Scientist: The target is a putative gamma-glutamylcyclotransferase from Pleosporales.

Target sequence: MRISREAGDPDFITGYPNVPNLLCYMFFYGSLVDPDVICTIARLSDMPMVRPASITGFKMKMWGIYLALLPMPPQIPQTKSDEDKINGVLWKCTSEDQFRCLAEYETSAYTWCECDARHENEEEVKECVTFCWAGDAESRELVKGRFDVERWRRYFKASVTGKDD

Starting minibinder sequence: MSERVRRLAPRALLMVRAELIESGEEYGFDPDDIAAMSNEEVIRLFFEEFPADSESERGRQAYAAAKFLMENQ

Predicted complex (target, then binder):
């Protein structure tokens, strides 16, 4: 199954040629770690359950205010596990509509990748899905930095979740 | 307003505000003022300050977002 663009969609919306299995865990690492944002974007009727988790095999860059995850090439492992670890949350996606809404939120700048995640208790969850950078990995727009959660909350979250619930 | 527009508008507004705030300190905009502006005011300010032909992908996406919002007001 694929996600197709609809007539009248703006240029920042794209379709995906393949979608993940509809009953999959998703790993979020940026603004979507916030259950309020997940709830709003995926149009959930109840606050979602998320669980802290981490992944390896990716590096993190900033694209403006957004995080961009880039796959690292396979290589001989570094000895530094914490430097290679990306922290985030796992959430179970249960429908195509949920995934479509999340993909639209990420825009054409992102695509999806498979990843293996570990819960805080070191239990591994295989075949998870995460959004990763779809553009040129060498883009000059990608810079070193960190996601500033407090700045996100102060200036940006309300654009997504609205002012009153 | 169609349900599609209602679903996409929040993401488009995010892109517009983000560009204004991230670039605004260079141009003298106070981020608190941008955050407090109405949706109509941020769209108008965006078109006054940002070109259609930005060299960056992020800027081009933000312009597409602003255009989407203006066309569906």
């Amino acid at each position: 199954m694929r996600i197709s663009r609809e007539a009248g969609d703006p240029d920042f919306i794209t379709g995906y040629p393949n979608v993940p299995n509809l009953l999959c865990y998703m790993f979020f690492y940026g603004s979507l770690v916030d259950p309020d944002v997940i709830c709003t974007i995926a149009r959930l009727s109840d606050m979602p359950m998320v669980r802290p988790a981490s992944i390896t095999g990716f590096k993190m860059k900033m694209w403006g205010i957004y995080l961009a995850l880039l796959p690292m090439p396979p290589q001989i492992p570094q000895t530094k596990s914490d430097e290679d670890k990306i922290n985030g949350v796992l959430w179970k996606c249960t429908s195509e509509d949920q995934f479509r809404c999340l993909a639209e939120y990420e825009t054409s700048a992102y695509t999806w990748c498979e990843c293996d995640a570990r819960h805080e208790n070191e239990e591994e969850v295989k075949e998870c899905v995460t959004f990763c950078w779809a553009g040129d990995a060498e883009s000059r727009e990608l810079v070193k930095g960190r996601f500033d959660v407090e700045r996100w909350r102060r200036y940006f979250k309300a654009s997504v979740t609205g002012k009153d619930d | 307003m169609s349900e599609r527009v209602r679903r996409l508008a929040p993401r488009a507004l995010l892109m517009v505000r983000a560009e204004l705030i991230e670039s605004g300190e260079e141009y003298g905009f106070d981020p608190d003022d941008i955050a407090a502006m109405s949706n109509e005011e941020v769209i108008r300010l965006f078109f006054e300050e940002f070109p259609a032909d930005s060299e960056s992908e992020r800027g081009r996406q933000a312009y597409a977002a602003a255009k989407f919002l203006m066309e569906n007001q």

Colleague: All structures and outcomes here are model predictions, untested by experiment.

Scientist: What does E3Y+L8A+L14N do in the binder's first helix? E3 forms a salt bridge with target R43, L8 rests against target P10, I13 and E104, and L14 sits among target Y66, W152, F156 and V160.

Colleague: That mutant scores far below the starting design, which remains the current lead. The binder shifts, and Y3 and A8 only graze the target. N14 hydrogen-bonds to target S159 and the F156 backbone but loses W152 and V160. Putting a polar amide in a hydrophobic pocket is probably costly, though any of the swaps could contribute.

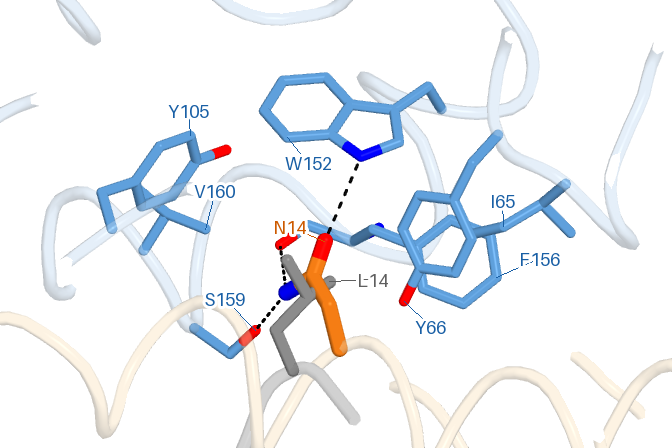
Binder swap L14N, with the old side chain gray, the new one orange, and target residues including Y66, W152, F156 and V160 blue. Throughout, dashed lines are the polar contacts of just the one model drawn; the discussion ignores those that don't recur across predictions.

Scientist: And M15F+E22R+R58L? M15 touches target F12, and E22 meets target I65 and pairs with R151. In helix 4, R58 lies against target W63 and G64, with a backbone hydrogen bond to E141.

Colleague: It scores below the current lead. F15 adds target W63 and T107, while L58 trades target G64 for Y66. R22 loses the salt bridge and hardly reaches the target. Reversing the charge near target R151 may outweigh the added packing.

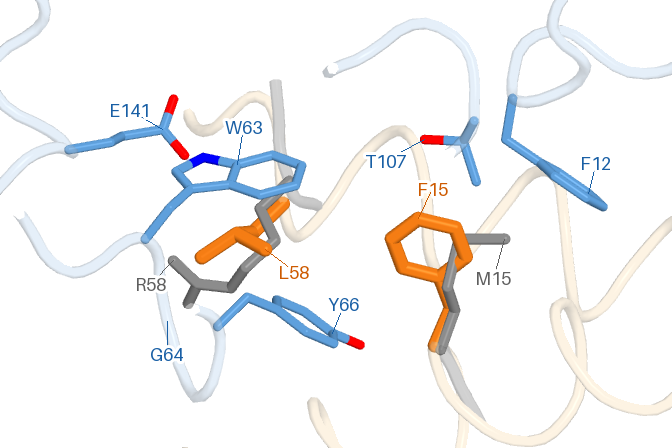
Binder swaps R58L and M15F with target F12, W63, Y66 and T107.

Scientist: What about E3I+E57R+Q61L? E3 pairs with target R43, E57 leans on target W63, and Q61 touches target F12 while hydrogen-bonding to T107 and S108.

Colleague: This scores below the current lead. I3 cannot form the salt bridge, and R57 leaves target W63 to bond with S108. L61 contacts target D11, F12 and W63, but its side chain cannot make glutamine's hydrogen bonds. The new contacts apparently do not repay those lost.

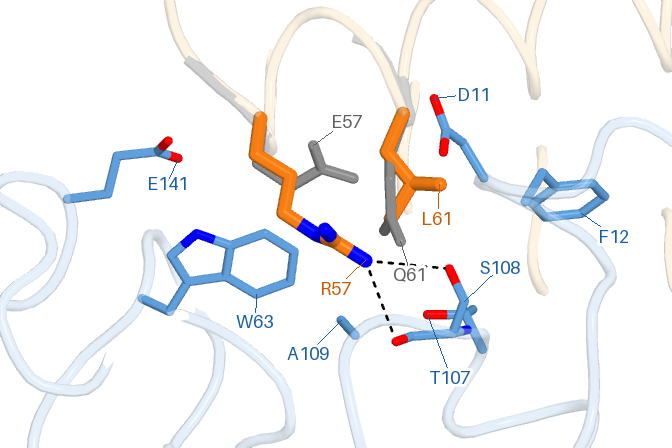
Binder swaps Q61L and E57R with target F12, W63, T107 and S108.

Scientist: In helix 2, D32 forms a salt bridge with target R154 and both touches and hydrogen-bonds to Y155. How does D32E fare?

Colleague: It scores about level with the current lead and is not kept. E32 retains the bridge and the packing but drops the hydrogen bond, which suggests that bond matters little.

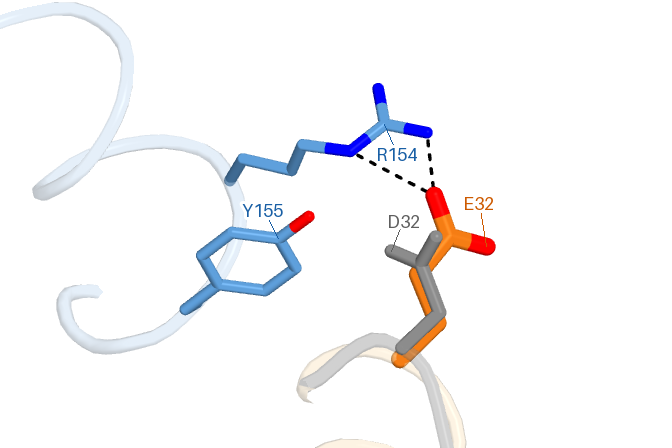
Binder swap D32E beside target R154 and Y155.

Scientist: What happens with L8F+M15W+F68I? L8 contacts target P10, I13 and E104, M15 meets target F12, and F68 covers target P10.

Colleague: The mutant scores below the current lead. F8 retains only target I13, and I68 just brushes target P10. W15 leaves target F12 for T107 and Y66, hydrogen-bonding to the latter, while binder R11 loses its own bond to that tyrosine. The bulky indole may be competing with its neighbour.

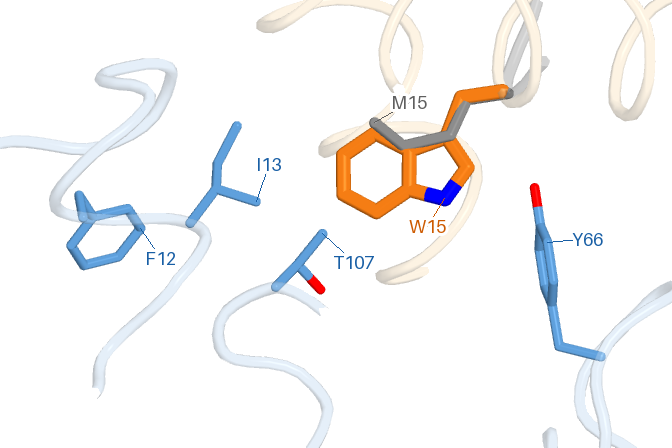
Binder swap M15W with target F12, I13, Y66 and T107.

Scientist: And R58P alone, at the arginine that lies along target W63 and G64 and bonds through its backbone to E141?

Colleague: That scores far below the current lead. P58 makes only glancing contact, and the backbone bond disappears. Binder S56 also loses target E141, and binder Q61 its bond to target T107. Proline has no amide hydrogen to donate and restricts the backbone, so it probably unsettles this whole end of helix 4.

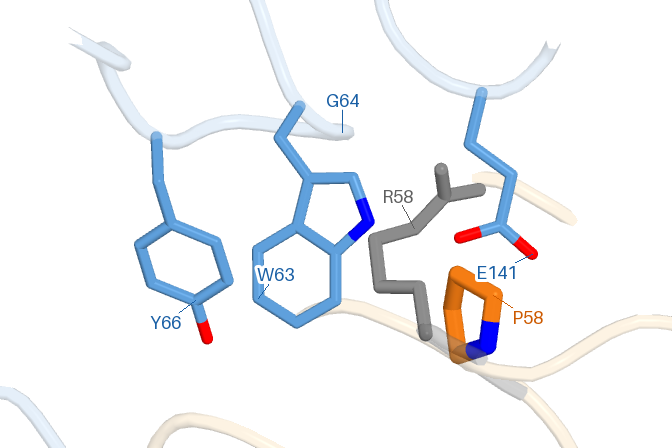
Binder swap R58P with target W63, G64, Y66 and E141.

Scientist: What does L14Y do in the pocket lined by target Y66, W152, F156 and V160?

Colleague: It scores below the current lead. Y14 reaches further, adding target I65 and Y105 and a hydrogen bond to W152. However, binder R11 loses its hold on target Y66, and binder L8 leaves target E104. The larger ring seems to fit at its neighbours' expense.

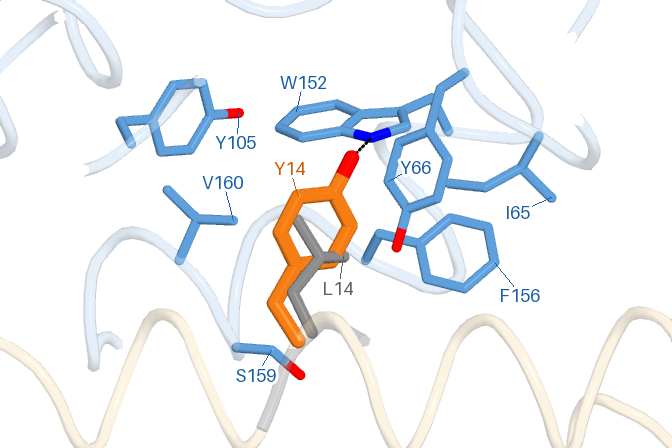
Binder swap L14Y among target I65, Y66, Y105, W152 and F156.

Scientist: R17 hydrogen-bonds to target S159. What comes of R17K?

Colleague: The score is essentially unchanged, and arginine stays. K17 only skims target F156 and S159, while binder M15 picks up target T107. The bond to the serine looks dispensable.

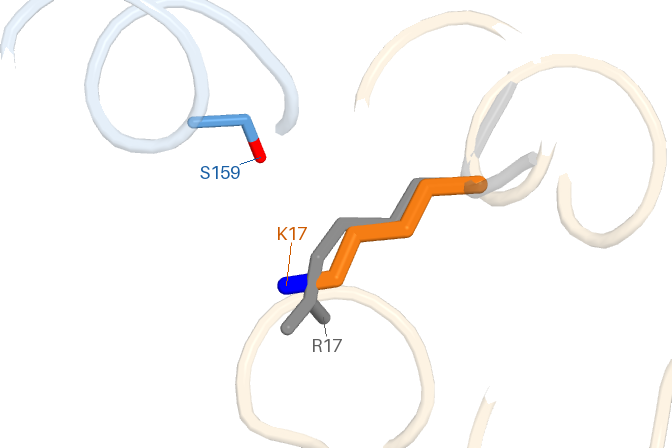
Binder swap R17K beside target S159.

Scientist: How about Y27R+E40D+E57L? Y27 and E40 have no lasting contact with the target. E57 touches target W63 and makes a backbone hydrogen bond to E141.

Colleague: This mutant scores above the current lead and replaces it, so all three swaps carry forward. L57 keeps the old contacts and adds target W133, and binder R7 settles against target E104. Leucine plausibly suits the tryptophan surface better than a charged carboxylate does. R27 and D40 remain off the interface, but they could affect the binder's fold, so the credit cannot go to L57 alone.

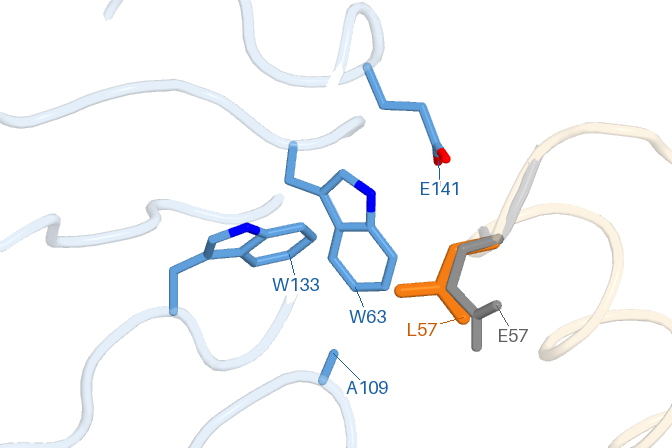
Binder swap E57L with target W63, A109, W133 and E141.

Scientist: On that background, what about R7G+L14A+R58E? R7 pairs with target E104 near the like-charged R43, L14 fills the aromatic pocket, and R58 contacts target W63, G64 and E141.

Colleague: It scores far below the current lead. The binder cannot be placed reliably, so there are no new contacts to interpret. Glycine could weaken the helix, alanine could leave a cavity, and glutamate could repel target E141, but those are chemical guesses.

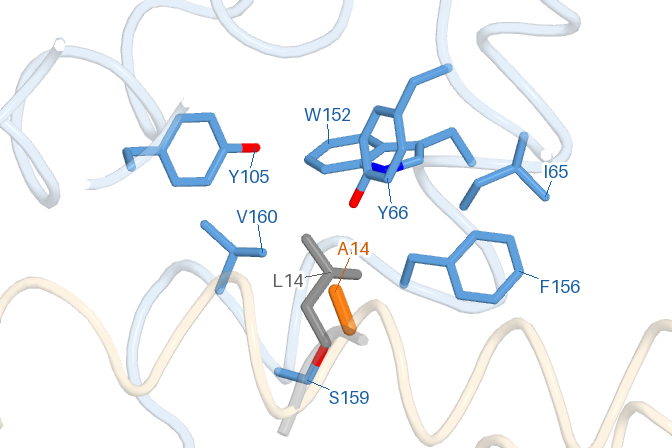
The site of binder swap L14A with target Y66, W152, F156 and V160.

Scientist: And P10D+L14H+R58Y? The binder's own P10 lightly brushes target S159 and V160, while L14 occupies its pocket and R58 lies against target W63 and G64.

Colleague: This also scores far below the current lead, with no trustworthy bound arrangement. Histidine may be too polar for the pocket, although its effect cannot be separated from the other swaps.

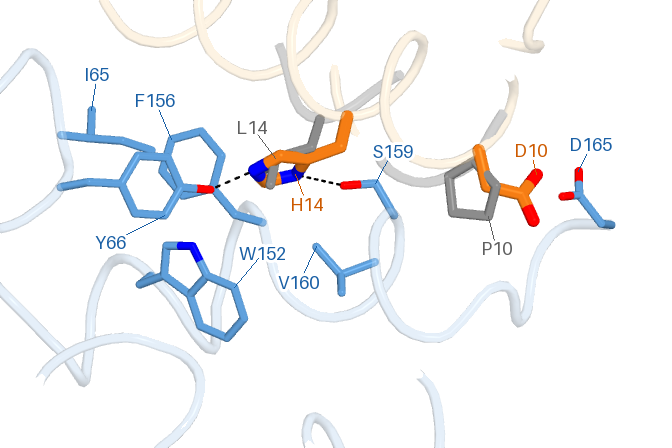
The sites of binder swaps L14H and P10D with target Y66, W152, F156, S159 and V160.

Scientist: A64 sits just within reach of target P10, D11 and F12. What does A64V change?

Colleague: It roughly ties with the current lead and is not adopted. V64 makes fuller contact with target F12, but that extra hydrophobic surface brings no evident advantage.

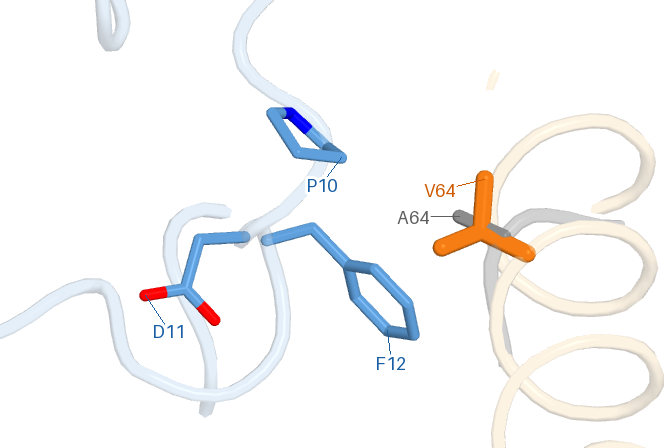
Binder swap A64V with target P10, D11 and F12.

Scientist: What about L14A by itself, at the leucine surrounded by target Y66, W152, F156 and V160?

Colleague: Even alone, it scores far below the current lead. A14 merely grazes target F156, S159 and V160. Along the helix, binder R11 loses its packing against target Y66, and binder R4 its bridge to target D9. A methyl group probably leaves the pocket underfilled. Together with the tyrosine result, this suggests leucine has about the size the pocket needs.

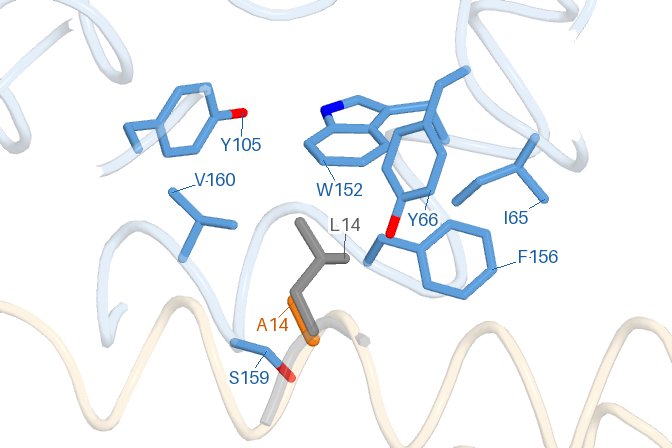
Binder swap L14A among target Y66, W152, F156, S159 and V160.

Scientist: How does R4K+L8F+R11N do? R4 pairs with target D9, and L8 touches target I13 and E104. R11 lies across target Y66, Y105 and T107, hydrogen-bonding to Y66 and the Y105 backbone.

Colleague: Its score falls below the current lead's. K4 has no stable partner, F8 trades target E104 for F12, and N11 holds only target Y105. Asparagine is probably too short to span the surface that arginine covers, though the other losses may count too.

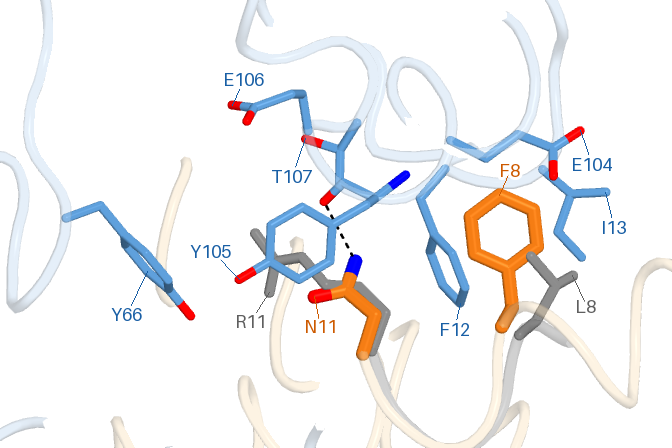
Binder swaps R11N and L8F with target F12, I13, Y66, Y105 and T107.

Scientist: And S54D+L57P+R58I? S54 is in a loop with no persistent target contact. L57 meets target W63 and W133, R58 meets target W63 and G64, and both make backbone bonds to target E141.

Colleague: That mutant scores far below the current lead. D54 stays clear of the target, and I58 keeps its backbone bond while touching target W63 and Y66. P57 still touches target E141 but loses the bond and both tryptophans. This echoes R58P, making proline the likely, though unproven, cause.

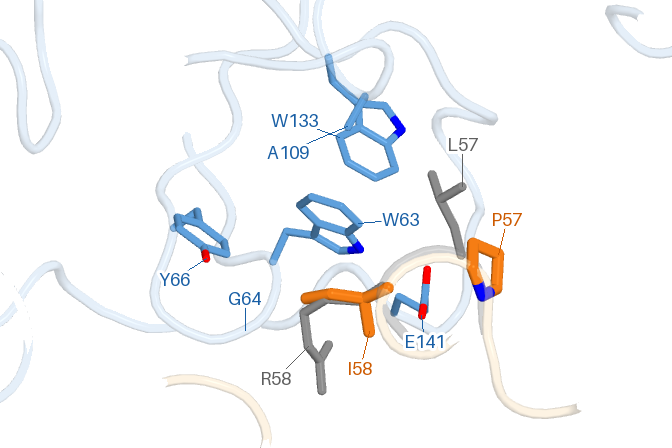
Binder swaps R58I and L57P with target W63, Y66, W133 and E141.

Scientist: F68 rests against target P10. What is the effect of F68L?

Colleague: It scores above the current lead and is carried forward. L68 itself only brushes target F12, but binder L8 now meets that ring, and binder A64 meets target P10 and F12. Binder D32 loses its hydrogen bond to target Y155. The smaller side chain may let its neighbours settle closer, since its own contacts do not explain the gain.

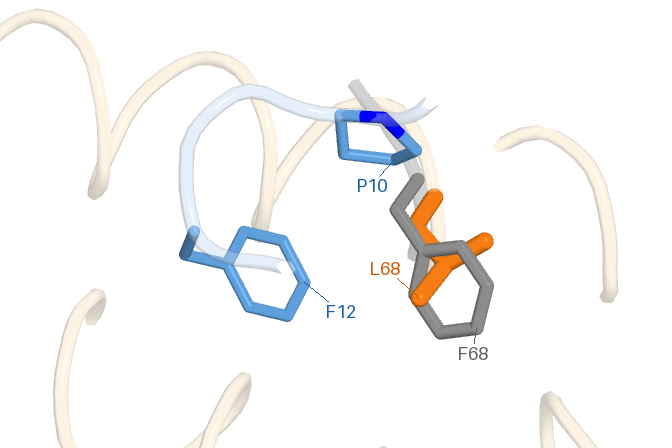
Binder swap F68L with target P10 and F12.

Scientist: What does D32E do now that D32 only pairs with target R154 and leans on Y155?

Colleague: It scores on a par with the current lead, so aspartate stays. E32 preserves both contacts, suggesting that either acid can reach the arginine.

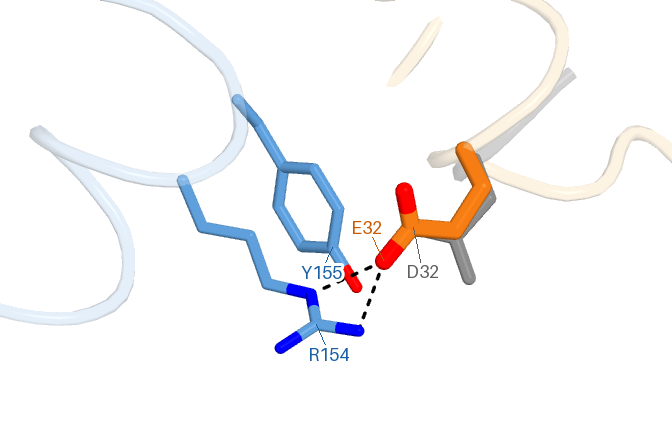
Binder swap D32E with target R154 and Y155.

Scientist: And D32E+A35V+S54A? D32 has those same partners, A35 also touches target Y155, and S54 has no regular partner on the target.

Colleague: The score hardly moves, and these swaps are not kept. E32 holds the salt bridge but leaves target Y155, which V35 still touches. A54 stays off the interface. Packing is gained around the pocket and lost near target P10 and F12, perhaps balancing out.

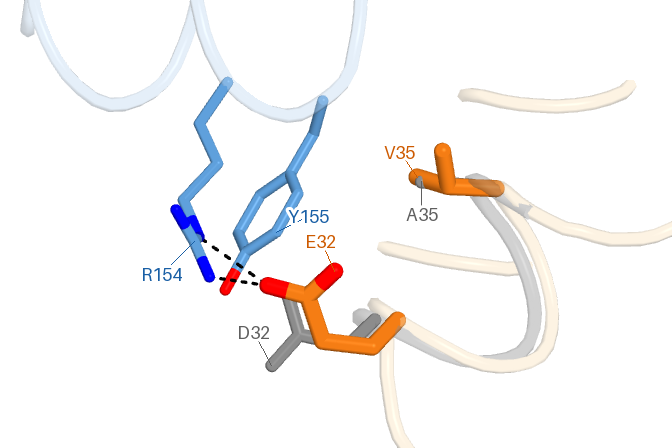
Binder swaps D32E and A35V with target R154 and Y155.

Scientist: Which design is best overall?

Colleague: The one carrying Y27R+E40D+E57L+F68L. It scores above the starting design, and its interface is predicted with confidence.

Final sequence: MSERVRRLAPRALLMVRAELIESGEERGFDPDDIAAMSNDEVIRLFFEEFPADSESLRGRQAYAAAKLLMENQ

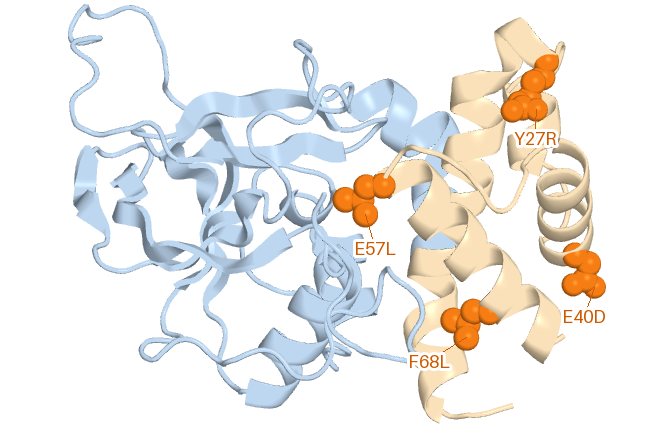
The whole final complex, with the target pale blue, the binder pale orange, and the side chains that differ from the start as orange spheres.

Scientist: So what does this target want from a binder?

Colleague: The predictions most clearly favor a medium-sized hydrophobic side chain at binder position 14, with leucine filling the pocket of target Y66, W152, F156 and V160. Alanine appears much too small and tyrosine too large, and the mutants with polar residues there also score far below the lead. At binder positions 57 and 58, they favor a backbone that can hydrogen-bond to target E141, so avoid proline. Leucine at 57 beside the target's tryptophans looks suitable, though it arrives with other swaps.

Near target P10 and F12, the predictions prefer leucine to phenylalanine at binder position 68, and show no benefit from aromatic rings at 8 or 15. Combined swaps tentatively support keeping the long R11 across target Y66 and Y105, the acidic E22 opposite target R151, and the polar Q61 beside target T107 and S108. Binder positions 17, 32 and 64 tolerate conservative changes. Throughout, be wary of bulk that gains contacts for one residue while taking them from its neighbours.